Nanobody substitutions against an ArsR/SmtB family transcription factor

Target, an ArsR/SmtB family transcription factor from Alphaproteobacteria (possibly one domain of it): MLNEAEILTVLTALSQETRLRIVRTLVSAFPEGIPAGRLARSVGRSPPTLTFHLRVLEQAGLVQSRREAQSIIYTAMPERLTSLGTGLMEGCCGGRPEFCSPGEPERDIHTVASVRCGTEAGS

Starting nanobody: QVQLQESGGGLVQAGGSLRLSCAASGNISSDYEMGWYRQAPGKEREFVAGIHLTVTAYADSVKGRFTISRDNAKNTVYLQMNSLKPEDTAVYYCAAFSDFTDEAYWGQGTQVTVSS

The two are predicted to dock like this:
């Protein structure tokens, strides 16, 4: 689970038009990823402009790179996005999961499969 | 329309420090991404550090040793380079980019030479 500083880092990385476009593009190409040159064309930016943005996203854990032969391939880290959502919803509904899962029959409410409030149940 | 002028380069011994400055003039604002790139002989120009507003990023090879900062009142970006290595020898270029215009501006470069 992300702590507050990590949440702020991820939100800051996503709070820019080009970086948002990069993340959405790479998520749609998950898990294969996209070569750096094609990524630049896909988001409509020149390659030098993209380098800073990709580095910011990597530092936030939203994107990773790998070398394939002579190409650099960028891939999304969708688990980081899921962790952000979980972190933002920590203490969801004041610890009352019934507010975040309307329409579910009353049952054992310490685990709700469709919406997770607070901490996730253990595995 | 944007002019960039680097200064602060020179010769320094390994382990030493230098501070590069990049003065920007013309129609530039704080929402421009600014940064430093370097090119060693026979190599491609590579990213060193960048700053946009308060967001910074660094190449892995310089993280922990170099610090980028920006003085908006002076329209100047700095690169503090500590613990310099011979591998840092290159021409260092200041750059400014605008996502709004998709324009890139480059300075003329300043030589940094790190002797062993």
């Amino acid at each position: 689970m992300l702590n507050e500083a990590e949440i702020l880092t991820v939100l800051t990385a996503l709070s820019q038009e080009t970086r948002l476009r990069i993340v959405r593009t790479l998520v749609s190409a998950f898990p294969e990823g996209i070569p750096a040159g094609r990524l630049a064309r896909s988001v409509g930016r020149s390659p030098p402009t993209l380098t800073f943005h990709l580095r910011v996203l990597e530092q936030a854990g939203l994107v990773q790179s790998r070398r394939e032969a002579q190409s650099i391939i960028y891939t999304a880290m969708p688990e980081r996005l899921t962790s952000l959502g979980t972190g933002l919803m920590e203490g969801c509904c004041g610890g009352r999961p019934e507010f975040c899962s309307p329409g579910e029959p009353e049952r054992d409410i310490h685990t709700v499969a469709s919406v997770r409030c607070g901490t996730e149940a253990g595995s | 329309q944007v002019q960039l002028q680097e200064s602060g380069g020179g010769l320094v011994q390994a382990g030493g420090s230098l501070r590069l400055s990049c003065a920007a003039s013309g129609n530039i604002s704080s929402d421009y991404e600014m940064g430093w790139y370097r090119q060693a002989p026979g190599k491609e120009r590579e990213f060193v550090a960048g700053i946009h507003l308060t967001v910074t990023a660094y190449a892995d090879s310089v993280k922990g040793r170099f610090t980028i900062s920006r003085d908006n009142a002076k329209n100047t970006v700095y690169l503090q380079m500590n613990s310099l290595k011979p591998e840092d020898t290159a021409v260092y270029y200041c750059a400014a980019f605008s996502d709004f215009t998709d324009e890139a501006y480059w300075g003329q470069g300043t030589q940094v030479t790190v002797s062993s």

The site comprises target helix residues T12, E17, T18, R19, P48, T49, T51, F52, H53, R55, V56 and Q59, with loop residues Q16, R45 and S46. Numbering runs sequentially along each chain and follows no antibody scheme. All structures and binding outcomes here come from prediction, and none is measured. Every substitution is in the nanobody, and each variant is built on and compared with the reference, the leading design at that point.

Variant 1. E33I in CDR1 and H52Q in CDR2 replace residues that both lie against target F52. Predicted affinity rises, and this becomes the reference. I33 touches target T49 and H53 as well as F52, while Q52 keeps the F52 contact. A branched hydrocarbon probably suits this aromatic patch better than a carboxylate, which is costly to shield from water, though either substitution could contribute.

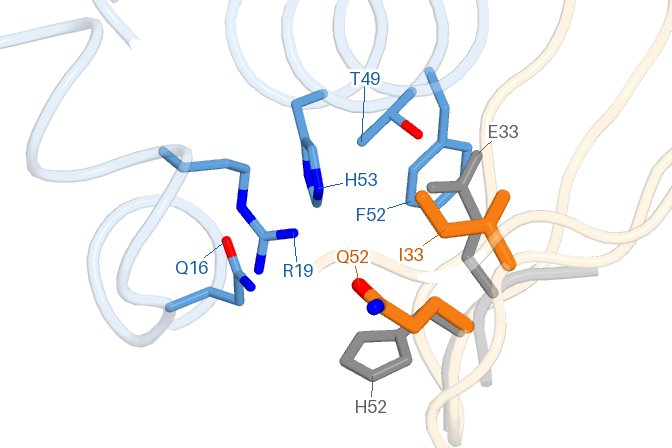
E33I and H52Q beside target Q16, R19, T49, F52 and H53, with old side chains gray, new ones orange and target residues blue. Each close-up shows one of several predicted models, with close polar atoms joined by dashes; a bond that most other predictions lack is treated as absent in the text.

Variant 2. I33N changes the residue covering target T49, F52 and H53, and S98I changes a CDR3 serine that grazes T49. The modelled interaction gets weaker. N33 retains only F52, and I98 finds no lasting contact. Binder D102 gains hydrogen bonds to target S46, but binder D99 loses its links to T18, R45 and H53. Reduced nonpolar cover and a disturbed CDR3 are both plausible causes.

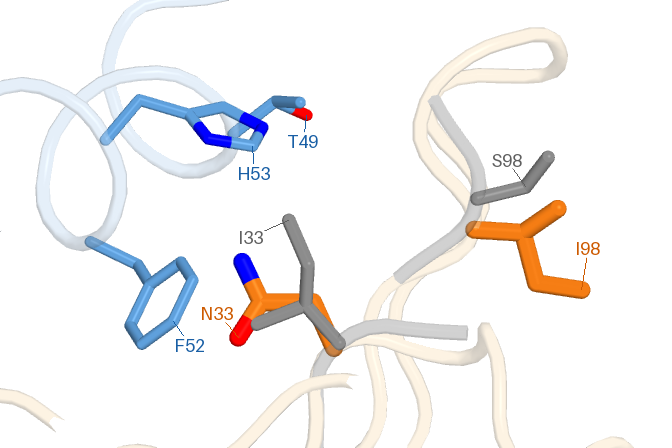
I33N and S98I with target T49, F52 and H53.

Variant 3. F97R and F100W alter CDR3, where F97 rests against target P48 and F100 brushes E17. Predicted binding is reduced. R97 still meets P48, but W100 has no consistent partner. Binder Q52 and D102 gain hydrogen bonds to target R19 and S46, respectively, while I33 loses T49 and Y58 loses its backbone bond to R55. A charged group may be a poor neighbor for the nonpolar proline ring, although its effect is not isolated.

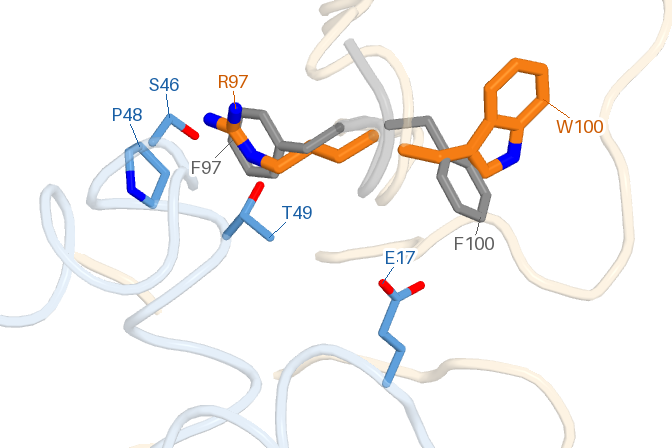
F97R and F100W with target E17, S46, P48 and T49.

Variant 4. V55I enlarges a CDR2 residue touching target V56, and F97L shrinks the one against P48. Predicted binding is essentially unchanged, so the reference stays. I55 additionally reaches target T12. L97 keeps P48, and binder framework residues Y37 and W106 now meet that proline too. The added contacts bring no clear net benefit.

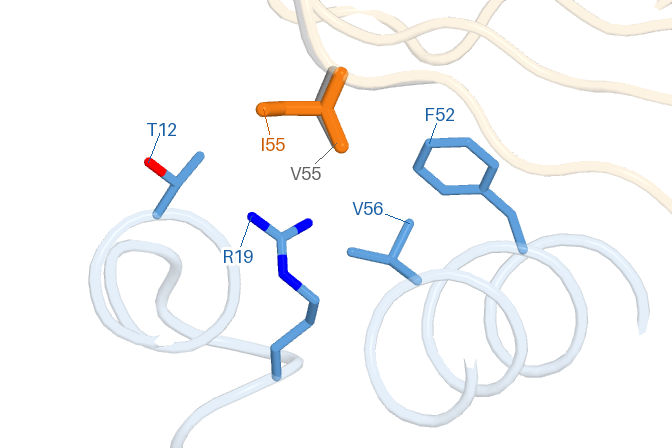
V55I with target T12, R19, F52 and V56.

Variant 5. V55F and S98W put aromatic rings in place of the valine against target V56 and the serine at the edge of T49. Predicted affinity falls sharply. F55 spreads across target T12, A13, R19 and V56, while W98 only skims T49. Binder F100 settles against E17, but binder A57 loses V56. The added bulk may push CDR2 out of its close fit, with either ring potentially responsible.

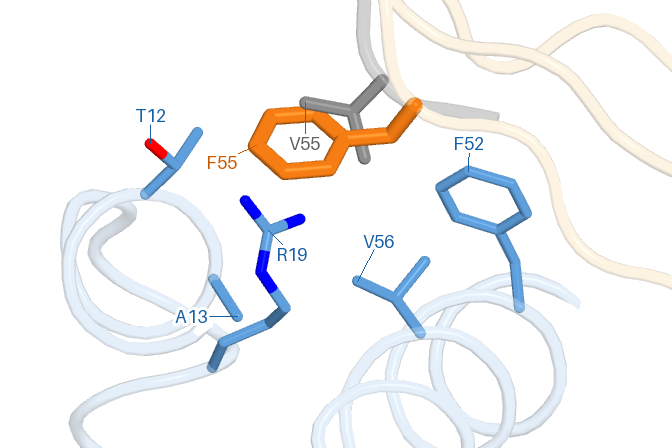
V55F with target T12, A13, R19, F52 and V56.

Variant 6. F97L again changes the residue against target P48, now with A104D at a CDR3 position that has no persistent contact. The predicted effect is positive, and both substitutions enter the reference. D104 hydrogen-bonds to target S46, while L97, Y37 and W106 gather around P48. The smaller leucine may let the framework approach, and a carboxylate is a good acceptor for a serine hydroxyl. The comparison with variant 4 suggests that D104 helps, although V55I could have masked a benefit there.

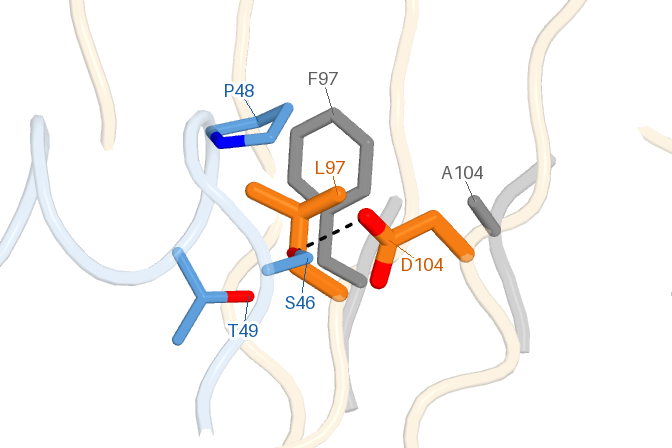
F97L and A104D with target S46, P48 and T49.

Variant 7. S29D changes a CDR1 residue without a regular target partner, and F100A removes the ring that brushes target E17. The modelled interaction holds about level, and neither substitution is kept. Neither new residue engages the target, though binder D102 gains a hydrogen bond to the S46 backbone. The F100 ring appears dispensable.

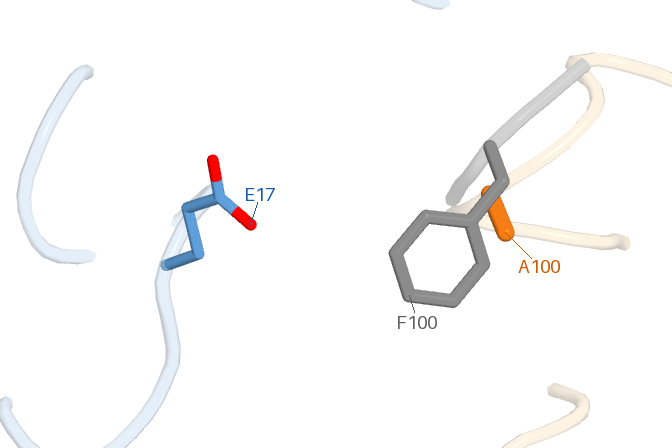
F100A with target E17.

Variant 8. I33V shortens the side chain against target F52 and H53, and A57T enlarges a CDR2 residue nestled among F52, R55 and V56. The predicted effect is negative. V33 no longer reaches H53. T57 keeps the alanine's contacts and hydrogen-bonds to target Q59, but the backbone of binder Y58 loses its own bond to Q59. One hydrogen bond is thus traded for another while nonpolar cover shrinks, which may explain the decline.

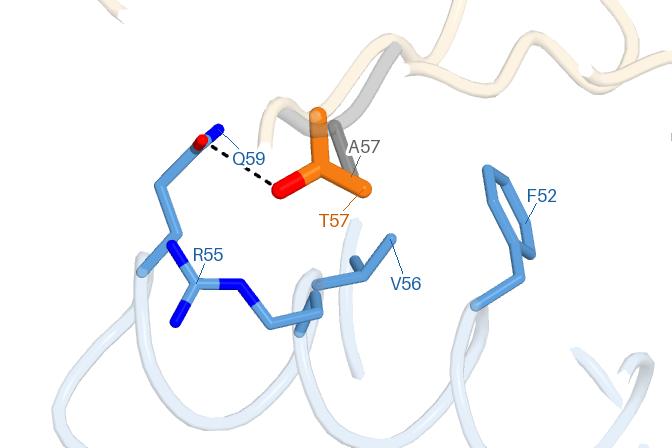
A57T with target F52, R55, V56 and Q59.

Variant 9. G50S adds a side chain to a CDR2 glycine just within reach of target F52, and L97F restores phenylalanine against P48. The modelled interaction gets much weaker. S50 presses against F52, and F97 retains P48. Binder I33 loses H53, and Y37 loses both its packing against P48 and its hydrogen bond to that residue's backbone. Earlier references accommodate F97, so crowding by S50 is a reasonable suspect, though the two may act together.

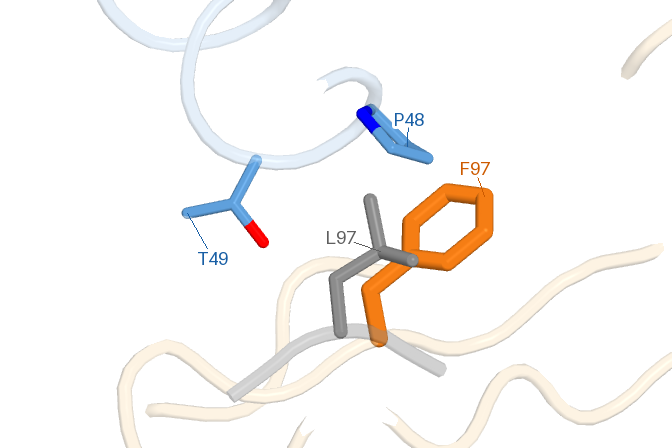
L97F with target P48 and T49.

Variant 10. I33P replaces the isoleucine against target F52 and H53, and G50Q replaces the glycine beside F52. Predicted binding is greatly reduced. The complex has no reliable modelled arrangement, so new contacts cannot be assigned. Proline may distort the backbone, and glutamine may be too large for the space at position 50.

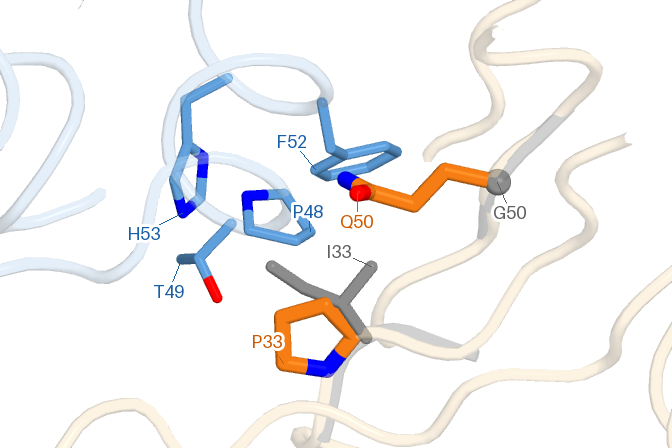
I33P and G50Q overlaid on the reference pose, with target P48, T49, F52 and H53.

Variant 11. A57Y changes the alanine among target F52, R55 and V56. D99Y changes the CDR3 aspartate that hydrogen-bonds to Q16, T18 and H53 and holds R45 through a salt bridge and a backbone hydrogen bond. Predicted affinity falls steeply. The nanobody cannot be placed with confidence. Tyrosine probably overfills position 57, and at 99 it lacks the charge and compact shape of aspartate, so either could account for the loss.

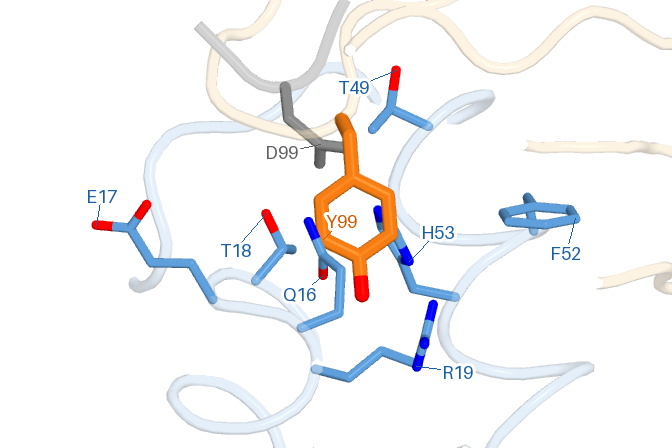
D99Y overlaid on the reference pose, with target Q16, E17, T18, R19, T49, F52 and H53.

Variant 12. T56G strips the side chain from a CDR2 residue whose backbone bonds to target Q59, and D99R reverses the charge amid Q16, T18, R45 and H53. The predicted effect is strongly negative. G56 preserves the Q59 bond. R99 keeps the backbone bond to R45 and forms a salt bridge with target E17, but gives up the aspartate's other interactions. That lost network is the likelier cause, though glycine could also loosen CDR2.

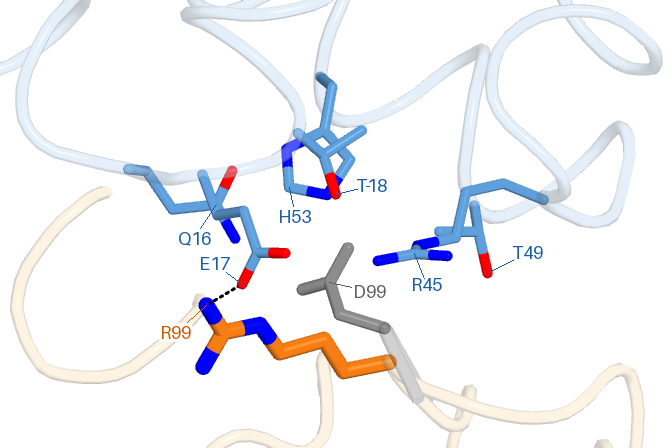
D99R with target Q16, E17, T18, R45, T49 and H53.

Variant 13. S98D alters the serine grazing target T49, and D104S replaces the aspartate bonded to S46. Predicted affinity hardly moves, and the reference stands. Neither new residue holds a contact, but binder D102 now touches target R45 and hydrogen-bonds to the side chain and backbone of S46. One CDR3 carboxylate seems able to stand in for another here.

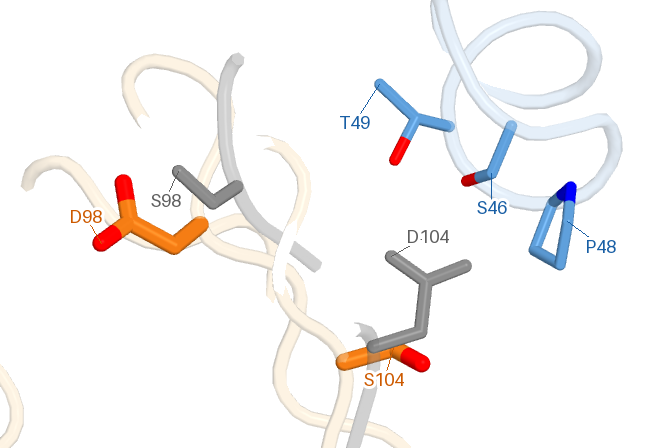
S98D and D104S with target S46, P48 and T49.

Variant 14. G50R and I51K change adjacent CDR2 residues, each in only marginal contact with target F52. The modelled interaction becomes far weaker. No dependable pose emerges from which to read contacts. Arginine may find no room at 50, echoing the serine and glutamine variants, and lysine at 51 may unsettle a position that usually faces the nanobody's core.

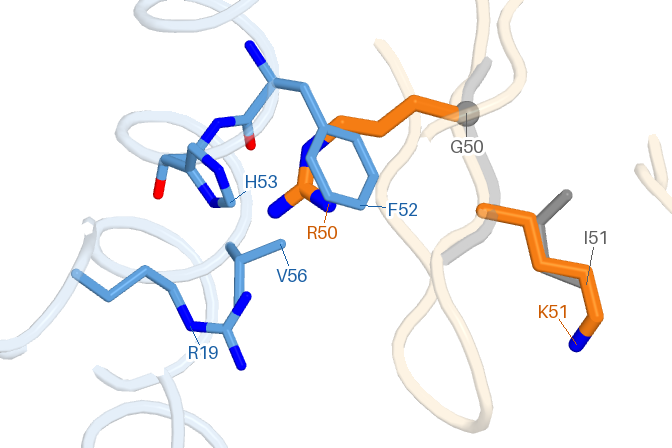
G50R and I51K overlaid on the reference pose, with target R19, F52, H53 and V56.

Variant 15. Y58R replaces a CDR2 residue whose backbone bonds to target R55 and Q59, and D104E lengthens the side chain bonded to S46. Predicted binding is about the same, and neither substitution is carried forward. All these bonds persist, presumably because position 58 works through its main chain and glutamate offers the same acceptor group as aspartate.

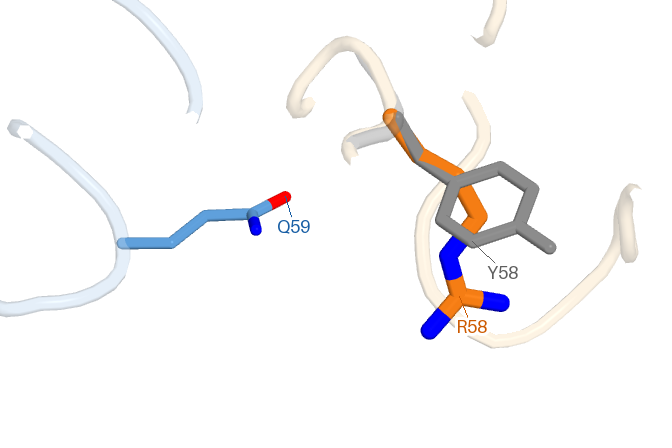
Y58R with target Q59.

Variant 16. I28V in CDR1 and E103T in CDR3 change residues with no sustained target contact. The predicted effect is neutral, leaving the reference in place. V28 and T103 also stay clear of the target, which probably explains the tolerance.

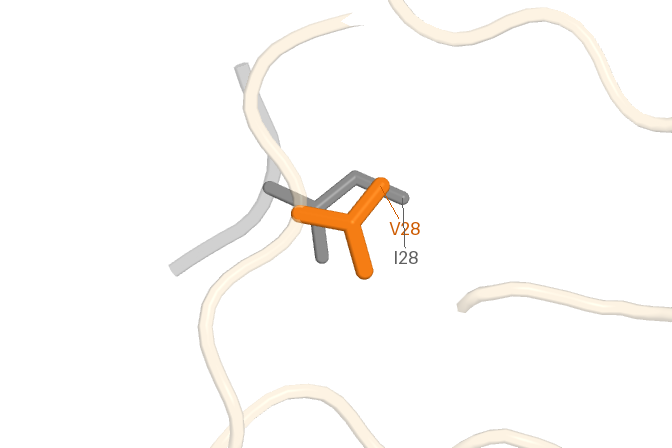
I28V, with no target residue near enough to be drawn.

Variant 17. Y58E changes the residue bonded through its backbone to target R55 and Q59, and F100Y adds a hydroxyl to the ring near E17. Predicted affinity stays roughly where it is, and the reference is retained. E58 keeps the backbone bonds, and Y100 still only brushes E17. With either charge tolerated at 58, that side chain appears to matter little.

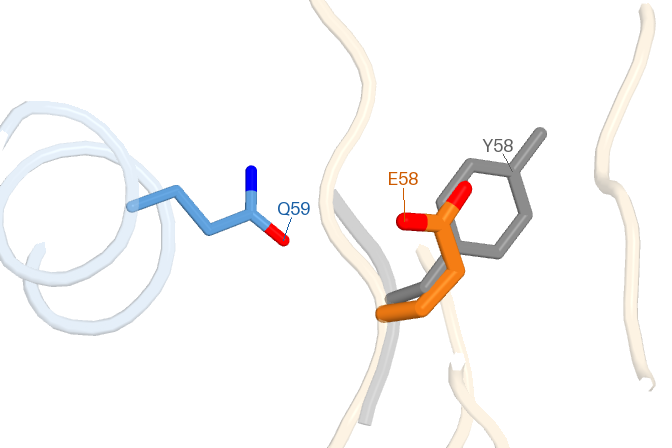
Y58E with target Q59.

The best design is variant 6, which carries E33I, H52Q, F97L and A104D. Its modelled interface is confident, and its predicted binding is greatly improved over the start.

Final nanobody: QVQLQESGGGLVQAGGSLRLSCAASGNISSDYIMGWYRQAPGKEREFVAGIQLTVTAYADSVKGRFTISRDNAKNTVYLQMNSLKPEDTAVYYCAALSDFTDEDYWGQGTQVTVSS

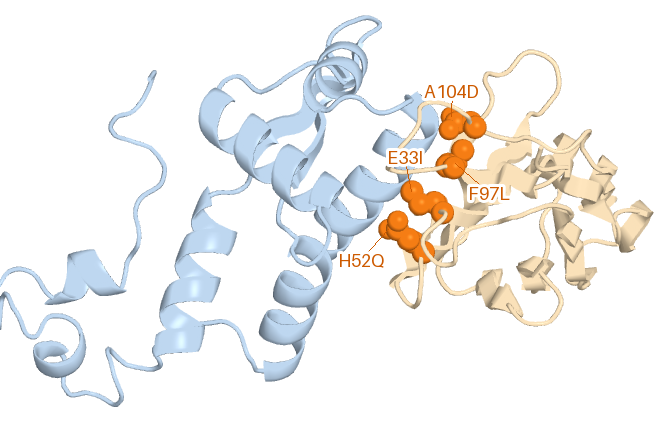
The whole final complex, with the target pale blue, the nanobody pale orange and side chains that differ from the start shown as orange spheres.

The predictions favor a close, largely nonpolar fit around target F52, H53 and V56. On the binder, this means isoleucine at 33, glycine at 50, alanine at 57 and a modest aliphatic residue at 55, with F47 and Q52 also lying against F52. Target P48 is best served by leucine at binder position 97, flanked by Y37 and W106. These preferences are inferred from paired substitutions.

On the polar side, the predictions favor aspartate at binder position 99, facing target Q16, T18, R45 and H53, and a carboxylate within reach of S46, supplied by position 104 or apparently by 102. Binder D60 pairs with target R55, while the backbone at 56 and 58 secures Q59 and, through 58, R55. Binder positions 28, 29, 100 and 103 and the side chain at 58 look permissive.

The predictions argue against any side chain at 50, added bulk at 57, a smaller or polar residue at 33, arginine at 97, aromatic rings at 55 and 98 together, and loss of D99. Extra contacts alone do not ensure higher predicted affinity, especially when they displace existing ones.